# Tuning a minibinder against sporulation initiation phosphotransferase F

A lysine beside a cluster of aspartates is the most distinctive residue of this binding site, since a side chain that reaches for the acids also approaches a positive charge. The site belongs to sporulation initiation phosphotransferase F from Nitrososphaeria, here the target of a 63-residue minibinder. All structures and binding effects below are computed predictions, with no experimental measurement behind them.

Target sequence: MSSSSDKSIIIVDDEIELADLFKEFLKKEGFNAISFTDPIMALEYFRETSGKHSLIITDMRMPDINGIDLAKNIREINNEIKIFLMTAFDAKDLKDHENFKIARIDRIIQKPIRFPDLREMINDAWKK

Starting binder: MTRPEIYARLAEARPIMTLLARQIRTRLRGPDHSRDNKDAVDALLAAMFAVRDELKPLMALLQ

Here is the predicted structure of the unmutated complex.
Amino acid sequence: MSSSSDKSIIIVDDEIELADLFKEFLKKEGFNAISFTDPIMALEYFRETSGKHSLIITDMRMPDINGIDLAKNIREINNEIKIFLMTAFDAKDLKDHENFKIARIDRIIQKPIRFPDLREMINDAWKK
Amino acid sequence: MTRPEIYARLAEARPIMTLLARQIRTRLRGPDHSRDNKDAVDALLAAMFAVRDELKPLMALLQ
């Protein structure tokens, strides 16, 4: 069984209260977690630490760089990390995004997300 | 909507987000692991997403 304590989860959400809540929930469940409200800072952090992380959970709509474009940039650094995208968008709009295919999103999460569902999704992704 | 009106709306929402987050934290940190408590967390989180989704178009107008 894979251990969630060996690697951290990166959370990217421009709403500070949500970012902190997701981080707190994941830590309470035994995961290592770090959060960012600025996707550019998250990307810079990832460039320096990519081997220490097993999952990025990002919101779709954020200032400066959206979640699909963030995922594309992550793929240029690390092709193996799991990427979850939280969105309220119609899946058609996501599919039409220029970088959607390159981003290789592992799971699209329809909002609102429930915390028990998030734990299950993470465990499922790491068993594969 | 004018920029001052947008800023006023955002300022009104901040305490609401803080309150909802505090209630969720209290429940996550406490000893109650019942289904009712988890359902309450789910409902509070959904309310936070609803508030945030109302605010995102307003924030985009400030860009």

The binder's first helix lies along a target helix bearing E17, L21 and E24. Its second helix runs from target R114 and F115, across the hydrophobic L18 and F22, to the cluster of D13, D14 and D59 beside the lysine, K111. Each candidate is made from, and compared with, the best design so far, called the parent sequence.

## I24→A and P57→G

Following I24→A and P57→G, predicted affinity for the target increases over that of the parent sequence. In the binder's first helix, alanine still rests against target L21, as isoleucine did. Position 57, in the second helix, has no lasting target contact either way, but removing a proline may relieve helical strain. Elsewhere, binder D42 gains a hydrogen bond to the backbone of target F115, while binder T18 loses its bond to target E17. The credit cannot be divided, and both replacements are carried forward.

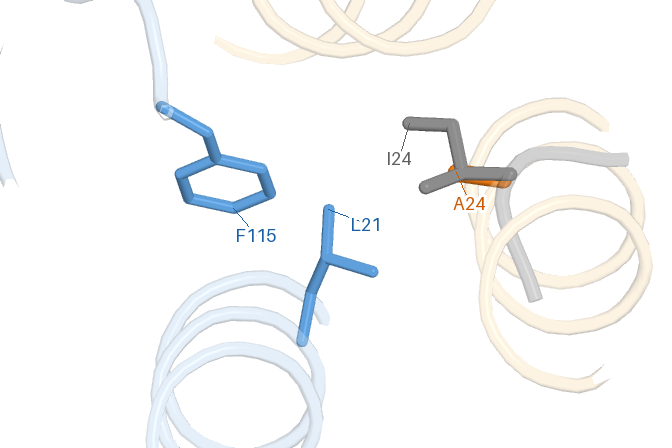
Binder I24→A near target L21 and F115, with the old side chain gray, the new one orange and target residues blue. The close-ups each come from a single predicted structure, whose polar contacts are dashed; some don't hold up in repeat predictions, and the text doesn't count them.

## A21→R, R25→G and R29→K

After A21→R, R25→G and R29→K, the binder is predicted to hold the target far more loosely than the parent sequence does. The new R21 pairs with target E17, but G25 gives up the salt bridge to that residue, and K29 fails to keep the bridge to target E24. The added arginine apparently cannot compensate, and glycine may also loosen the first helix. The parent sequence stays.

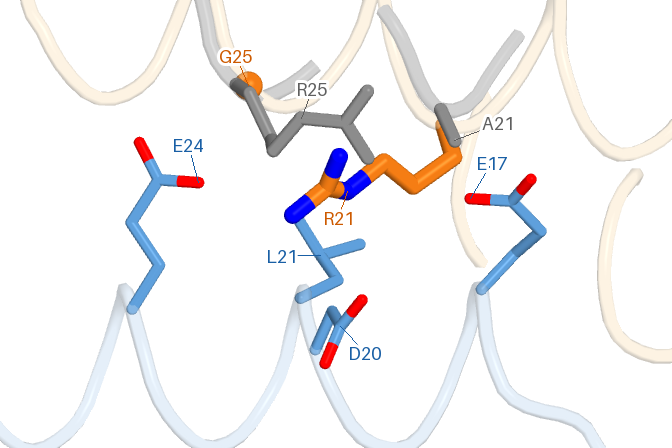
Binder A21→R and R25→G with target E17, D20, L21 and E24.

## L28→I and K56→Q

In terms of predicted binding, L28→I with K56→Q is neither a gain nor a loss relative to the parent sequence. Binder I28 keeps leucine's contact with target F25 and adds target L21 and K28. The neutral Q56 still bonds to the backbone of target R61 but forfeits the salt bridges to target D14 and D59. Binder R52 picks up D14, so gains and losses may cancel. Neither replacement is kept.

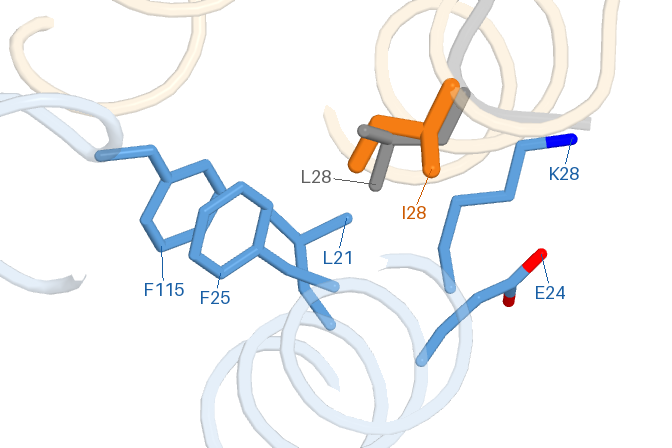
Binder L28→I with target L21, F25 and K28.

## R25→L, G30→E and D42→I

With R25→L, G30→E and D42→I, the computed binding outlook is strongly negative against the parent sequence. No reliable bound arrangement emerges, so only the old contacts offer clues. Hydrocarbon side chains cannot reproduce the salt bridges from binder R25 to target E17 or from binder D42 to target R114. Binder G30, in the loop, only grazes target K28. The candidate is dropped.

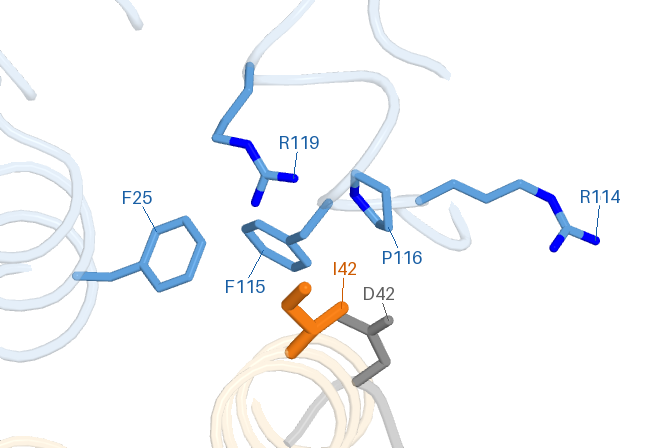
Binder D42→I with target R114, F115 and P116.

## L28→W and V41→Y

Relative to the parent sequence, L28→W and V41→Y make the design a far poorer predicted binder. In the parent, binder L28 meets target F25 and binder V41 meets target F115. Large aromatic rings may not fit against these phenylalanines, although the modelled complex is too uncertain to show this. Both replacements are set aside.

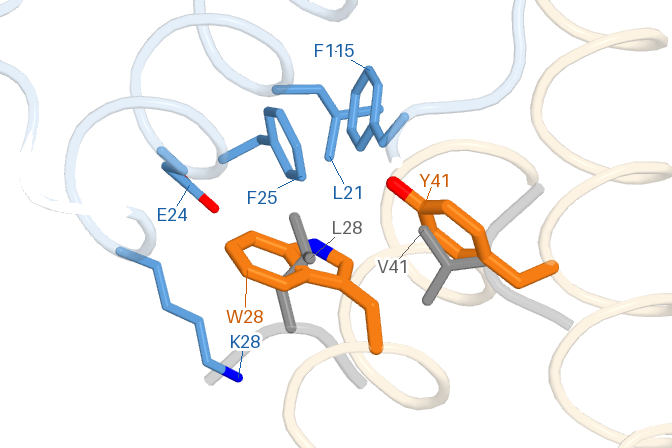
Binder L28→W and V41→Y with target F25 and F115.

## L28→R and V41→I

Predicted affinity following L28→R and V41→I, with the parent sequence as reference, decreases sharply. Again the binder cannot be placed with confidence. Arginine brings a charge to a position facing target F25, and isoleucine adds bulk toward target F115. Either could disturb this hydrophobic patch, and neither is kept.

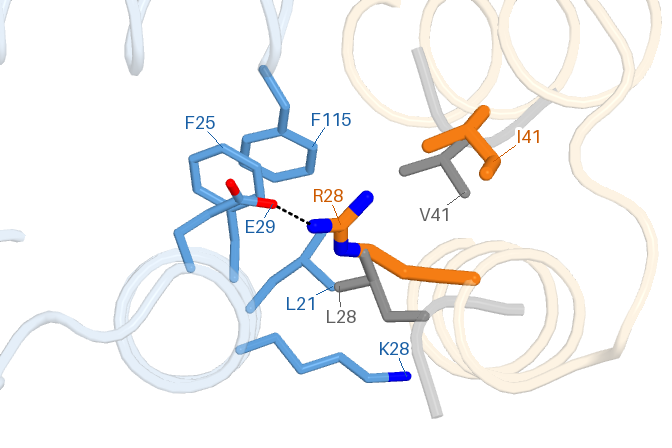
Binder L28→R and V41→I with target F25, K28 and F115.

## L28→A, V41→E and R52→E

After L28→A, V41→E and R52→E, the binder is expected to grip the target much more loosely than the parent sequence does. Binder A28 and E41 lose the packing against target F25 and F115, respectively. In the second helix, E52 forms a salt bridge with target K111 but brings negative charge toward target D13 and D59, the arginine's former partners. Repulsion and lost packing plausibly both contribute, and the parent sequence stands.

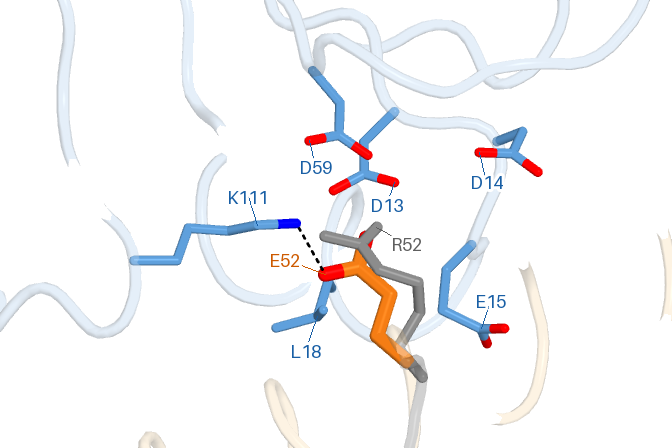
Binder R52→E with target D13, D59 and K111.

## L55→Q

In terms of predicted binding, L55→Q is an improvement over the parent sequence. Both side chains, on the second helix, only brush target E15, so direct contact does not explain the gain. Nearby, binder R52 shifts its salt bridges from target D13 and D59 to target D14 and E15, and binder F49 gains contact with target P112. A polar amide may suit this acidic rim better than leucine does. Q55 enters the parent sequence.

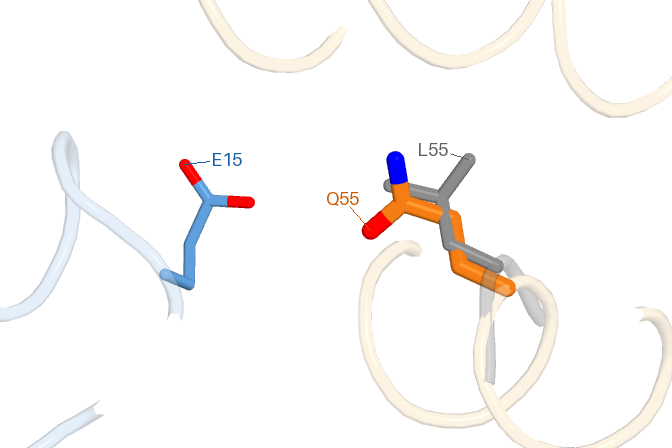
Binder L55→Q beside target E15.

## R14→K and K56→R

For R14→K with K56→R, the predicted effect on binding is negative relative to the parent sequence. In the first helix, the shorter K14 loses the salt bridge to target E15. Binder R56 keeps the bridges to target D14 and D59, but its charge now lies close to target R61 as well as K111. The lost bridge or the added repulsion could be responsible. Neither replacement is retained.

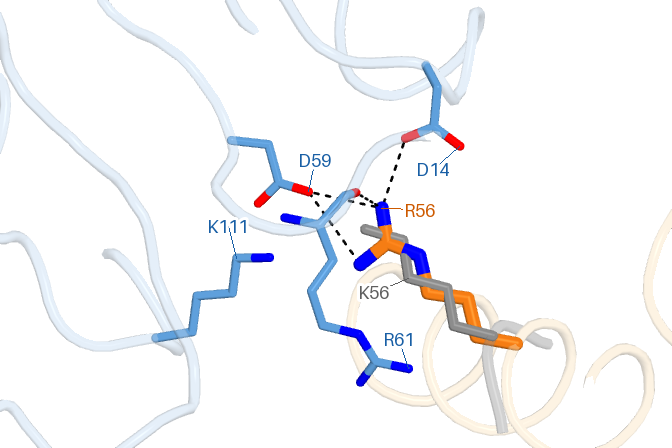
Binder K56→R with target D14, D59, R61 and K111.

## R52→K

Relative to the parent sequence, R52→K gives an equivalent predicted binder. Lysine bridges to target D13, D14 and D59, where arginine paired with target D14 and E15, and it still lies against target E15 and L18. However, it approaches target K111, and binder K56 loses its bridge to target D59. The charge pairing seems to be redistributed without net benefit, and R52 stays.

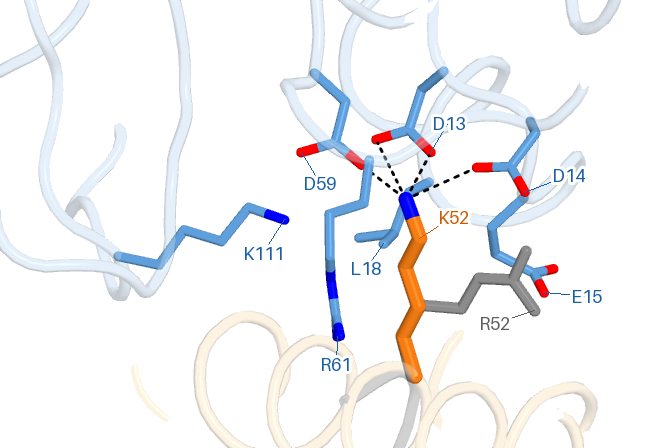
Binder R52→K with target D13, D14, D59 and K111.

## R14→P and L45→V

Following R14→P and L45→V, computed affinity falls far below that of the parent sequence. Proline abandons the salt bridge to target E15 and, lacking a backbone amide hydrogen, probably distorts the first helix. In the second helix, the shorter V45 still reaches target F115 but no longer target I113. The two effects cannot be separated, and the candidate is dropped.

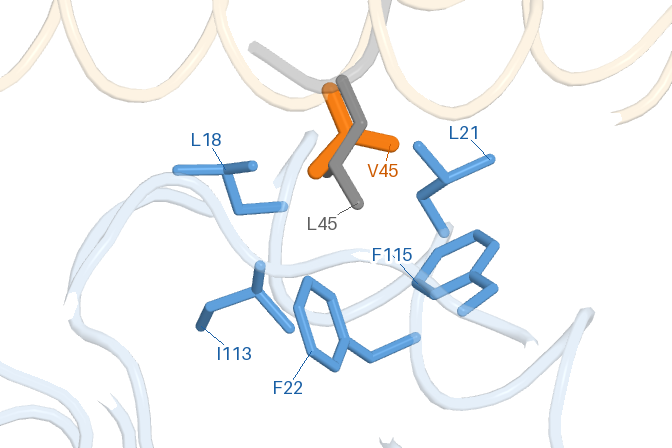
Binder L45→V with target F22, I113 and F115.

## T18→H and R25→W

After T18→H and R25→W, the modelled binder holds on far more loosely than the parent sequence does. Binder H18 gains a hydrogen bond to target E17, which threonine hardly reaches. Binder W25 lies against target D20 and E24 but loses the salt bridge to E17. On so acidic a surface, a large neutral ring appears a poor substitute for a positive charge. The parent sequence is unchanged.

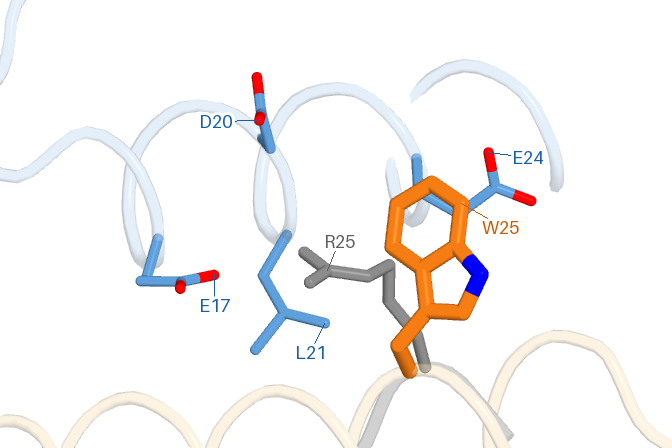
Binder R25→W with target E17, D20 and E24.

## A21→G, R52→K and M59→E

In terms of predicted binding, the combination of A21→G, R52→K and M59→E improves on the parent sequence. Binder K52 again engages target D13, D14 and D59. Binder G21 largely withdraws from target E17, and binder position 59 has no persistent target contact before or after. Meanwhile, binder R25 settles against target L21, and binder L45 exchanges target I113 for F22. Since R52→K alone is neutral, the gain presumably needs at least one of its companions, perhaps through a small shift in how the helices sit. All three are carried forward.

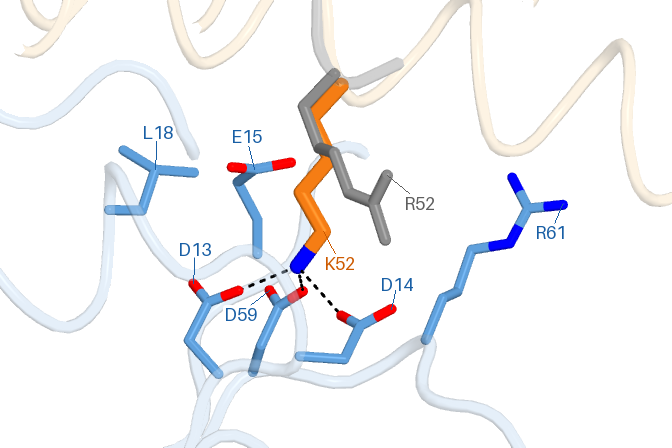
Binder R52→K with target D13, D14, L18 and D59.

## M17→N, K52→S and Q55→H

With M17→N, K52→S and Q55→H, the computed binding outlook is much poorer than for the parent sequence. Serine is short and uncharged, so binder position 52 loses its salt bridges to the target aspartates and most of its contact with target L18. In the first helix, N17 only skims target E15 and E17, where methionine packed, and binder H55 makes no lasting contact. The interface seems to thin at several points together, and none of the replacements is kept.

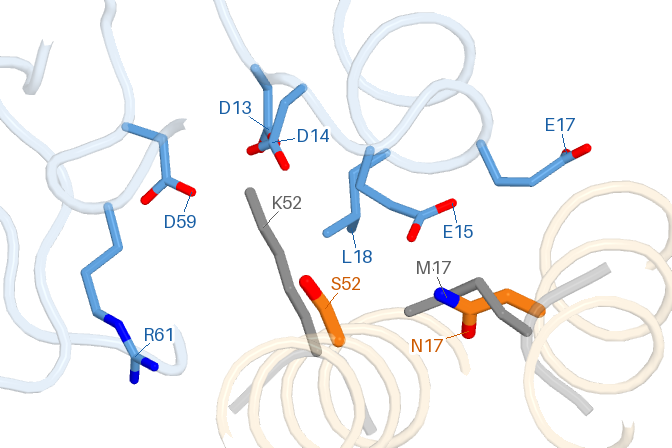
Binder K52→S and M17→N with target D13, D14, E15, E17 and D59.

## M17→H and D42→Y

Relative to the parent sequence, M17→H and D42→Y make a poorer predicted binder. Histidine preserves the contacts with target E15 and E17. Tyrosine spreads over target P112, I113 and R114, but sacrifices aspartate's salt bridge to R114 and its hydrogen bond to the backbone of target F115. Those polar losses are the likelier cause, though no candidate isolates them. The parent sequence stays.

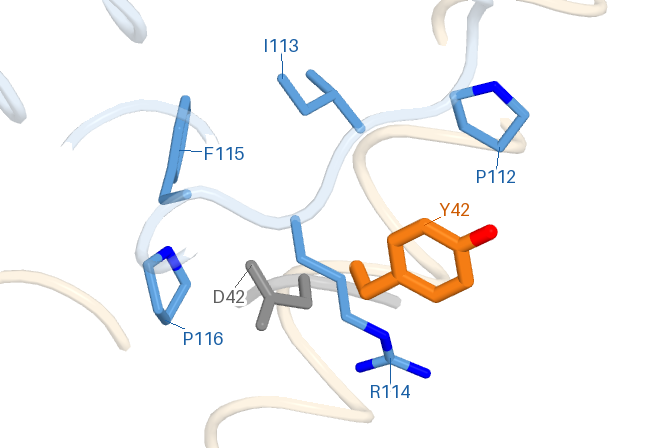
Binder D42→Y with target P112, I113, R114 and F115.

## R25→Y and F49→Y

Predicted affinity following R25→Y and F49→Y decreases from that of the parent sequence. Binder Y25 still touches target E24 but loses the salt bridges to target E17 and E24. In the second helix, Y49 keeps phenylalanine's contacts with target L18, F22, K111, P112 and I113, although its hydroxyl may be costly to bury there. The lost charge is the more visible defect. Both replacements are discarded.

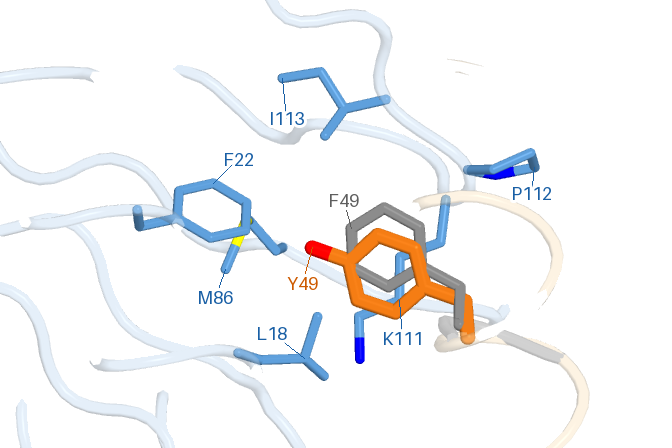
Binder F49→Y with target L18, F22, K111, P112 and I113.

## R14→K, K52→H and G57→N

After R14→K, K52→H and G57→N, the binder is predicted to hold on about as tightly as the parent sequence does. Binder K14 lets go of target E15. Binder H52 trades salt bridges for a hydrogen bond to target D59, keeps its packing against target E15 and L18, and avoids the like charge near target K111. Binder N57 adds a hydrogen bond to target R61. These gains may offset the lost bridges, but the candidate is not adopted.

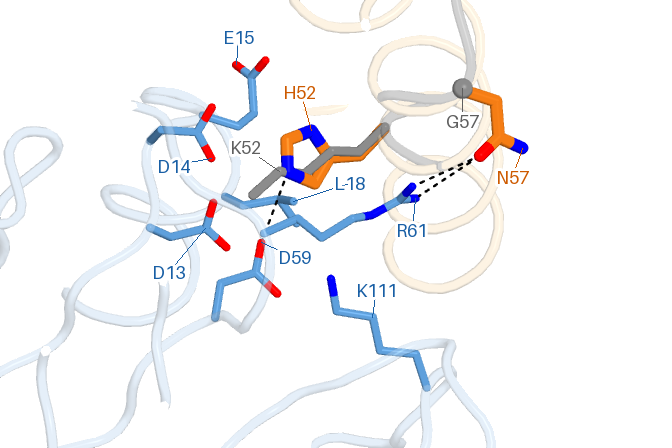
Binder K52→H and G57→N with target E15, L18, D59 and R61.

## M17→Y, R29→Y and M48→F

In terms of predicted binding, the set M17→Y, R29→Y and M48→F is a large step backward from the parent sequence. Binder Y29 reduces the salt bridge with target E24 to a hydrogen bond. Binder Y17 keeps methionine's partners, as does F48 against target E17, L18 and L21. Yet binder R25 loses target L21 and binder K52 loses target L18, suggesting that rigid rings fit less snugly than flexible methionines. None is kept.

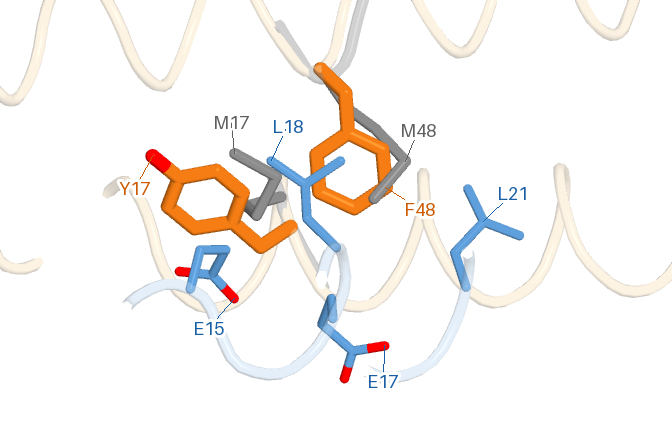
Binder M48→F and M17→Y with target E15, E17, L18 and L21.

## R14→M and A24→I

For R14→M with A24→I, the computed binding outlook is strongly negative against the parent sequence. Methionine loses the salt bridge to target E15. The restored I24 touches target L21, as alanine does, but binder R25 loses that residue and binder D42 loses its bond to the target F115 backbone. Because an earlier candidate loses the E15 bridge without net cost, bulk at position 24 is a reasonable, unproven suspect. The parent sequence stands.

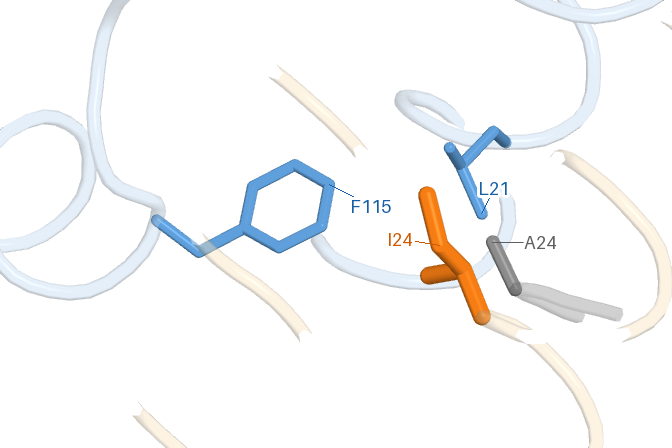
Binder A24→I with target L21 and F115.

## The resulting design

The best design overall carries A21→G, I24→A, R52→K, L55→Q, P57→G and M59→E. It is predicted to bind far better than the starting binder, and its interface is modelled with confidence.

Final sequence: MTRPEIYARLAEARPIMTLLGRQARTRLRGPDHSRDNKDAVDALLAAMFAVKDEQKGLEALLQ

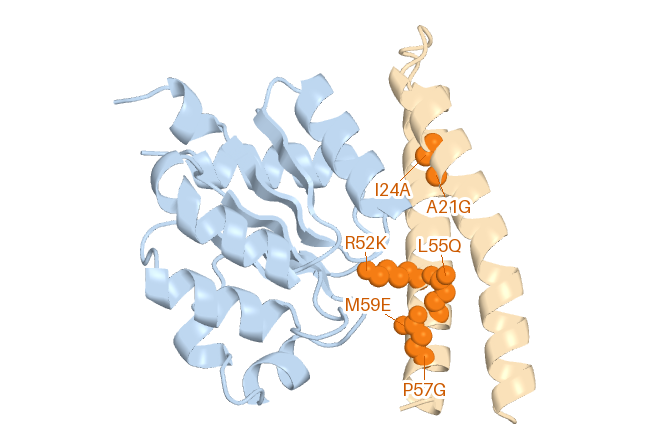
The final complex, with the target pale blue, the binder pale orange and side chains that differ from the start as orange spheres.

## What this target wants from a binder

The predictions favor a hydrophobic center of moderately sized side chains. Binder L28, V41, L45, M48 and F49 together cover target L18, L21, F22, F25 and F115, with a small alanine beside them at position 24 and a flexible M17 against target E15 and E17.

Around that center, they favor complementary charge. Binder R25 and R29 face the acidic target helix bearing E17 and E24, binder D42 pairs with target R114, and binder K52 and K56 reach the aspartate cluster. Position 52 appears to need reach and a hydrogen-bond donor, with arginine, lysine and, in combination, histidine all tolerated. At the rim, glutamine is favored over leucine at position 55, while the bridge from binder R14 to target E15 seems replaceable.

The predictions disfavor candidates that remove the charge of binder R25 or D42, put glutamate or serine at position 52, place proline within a helix, or add bulk at positions 24, 28, 41 and 48. These warnings come from replacements made in groups, so each is an inference about the individual position.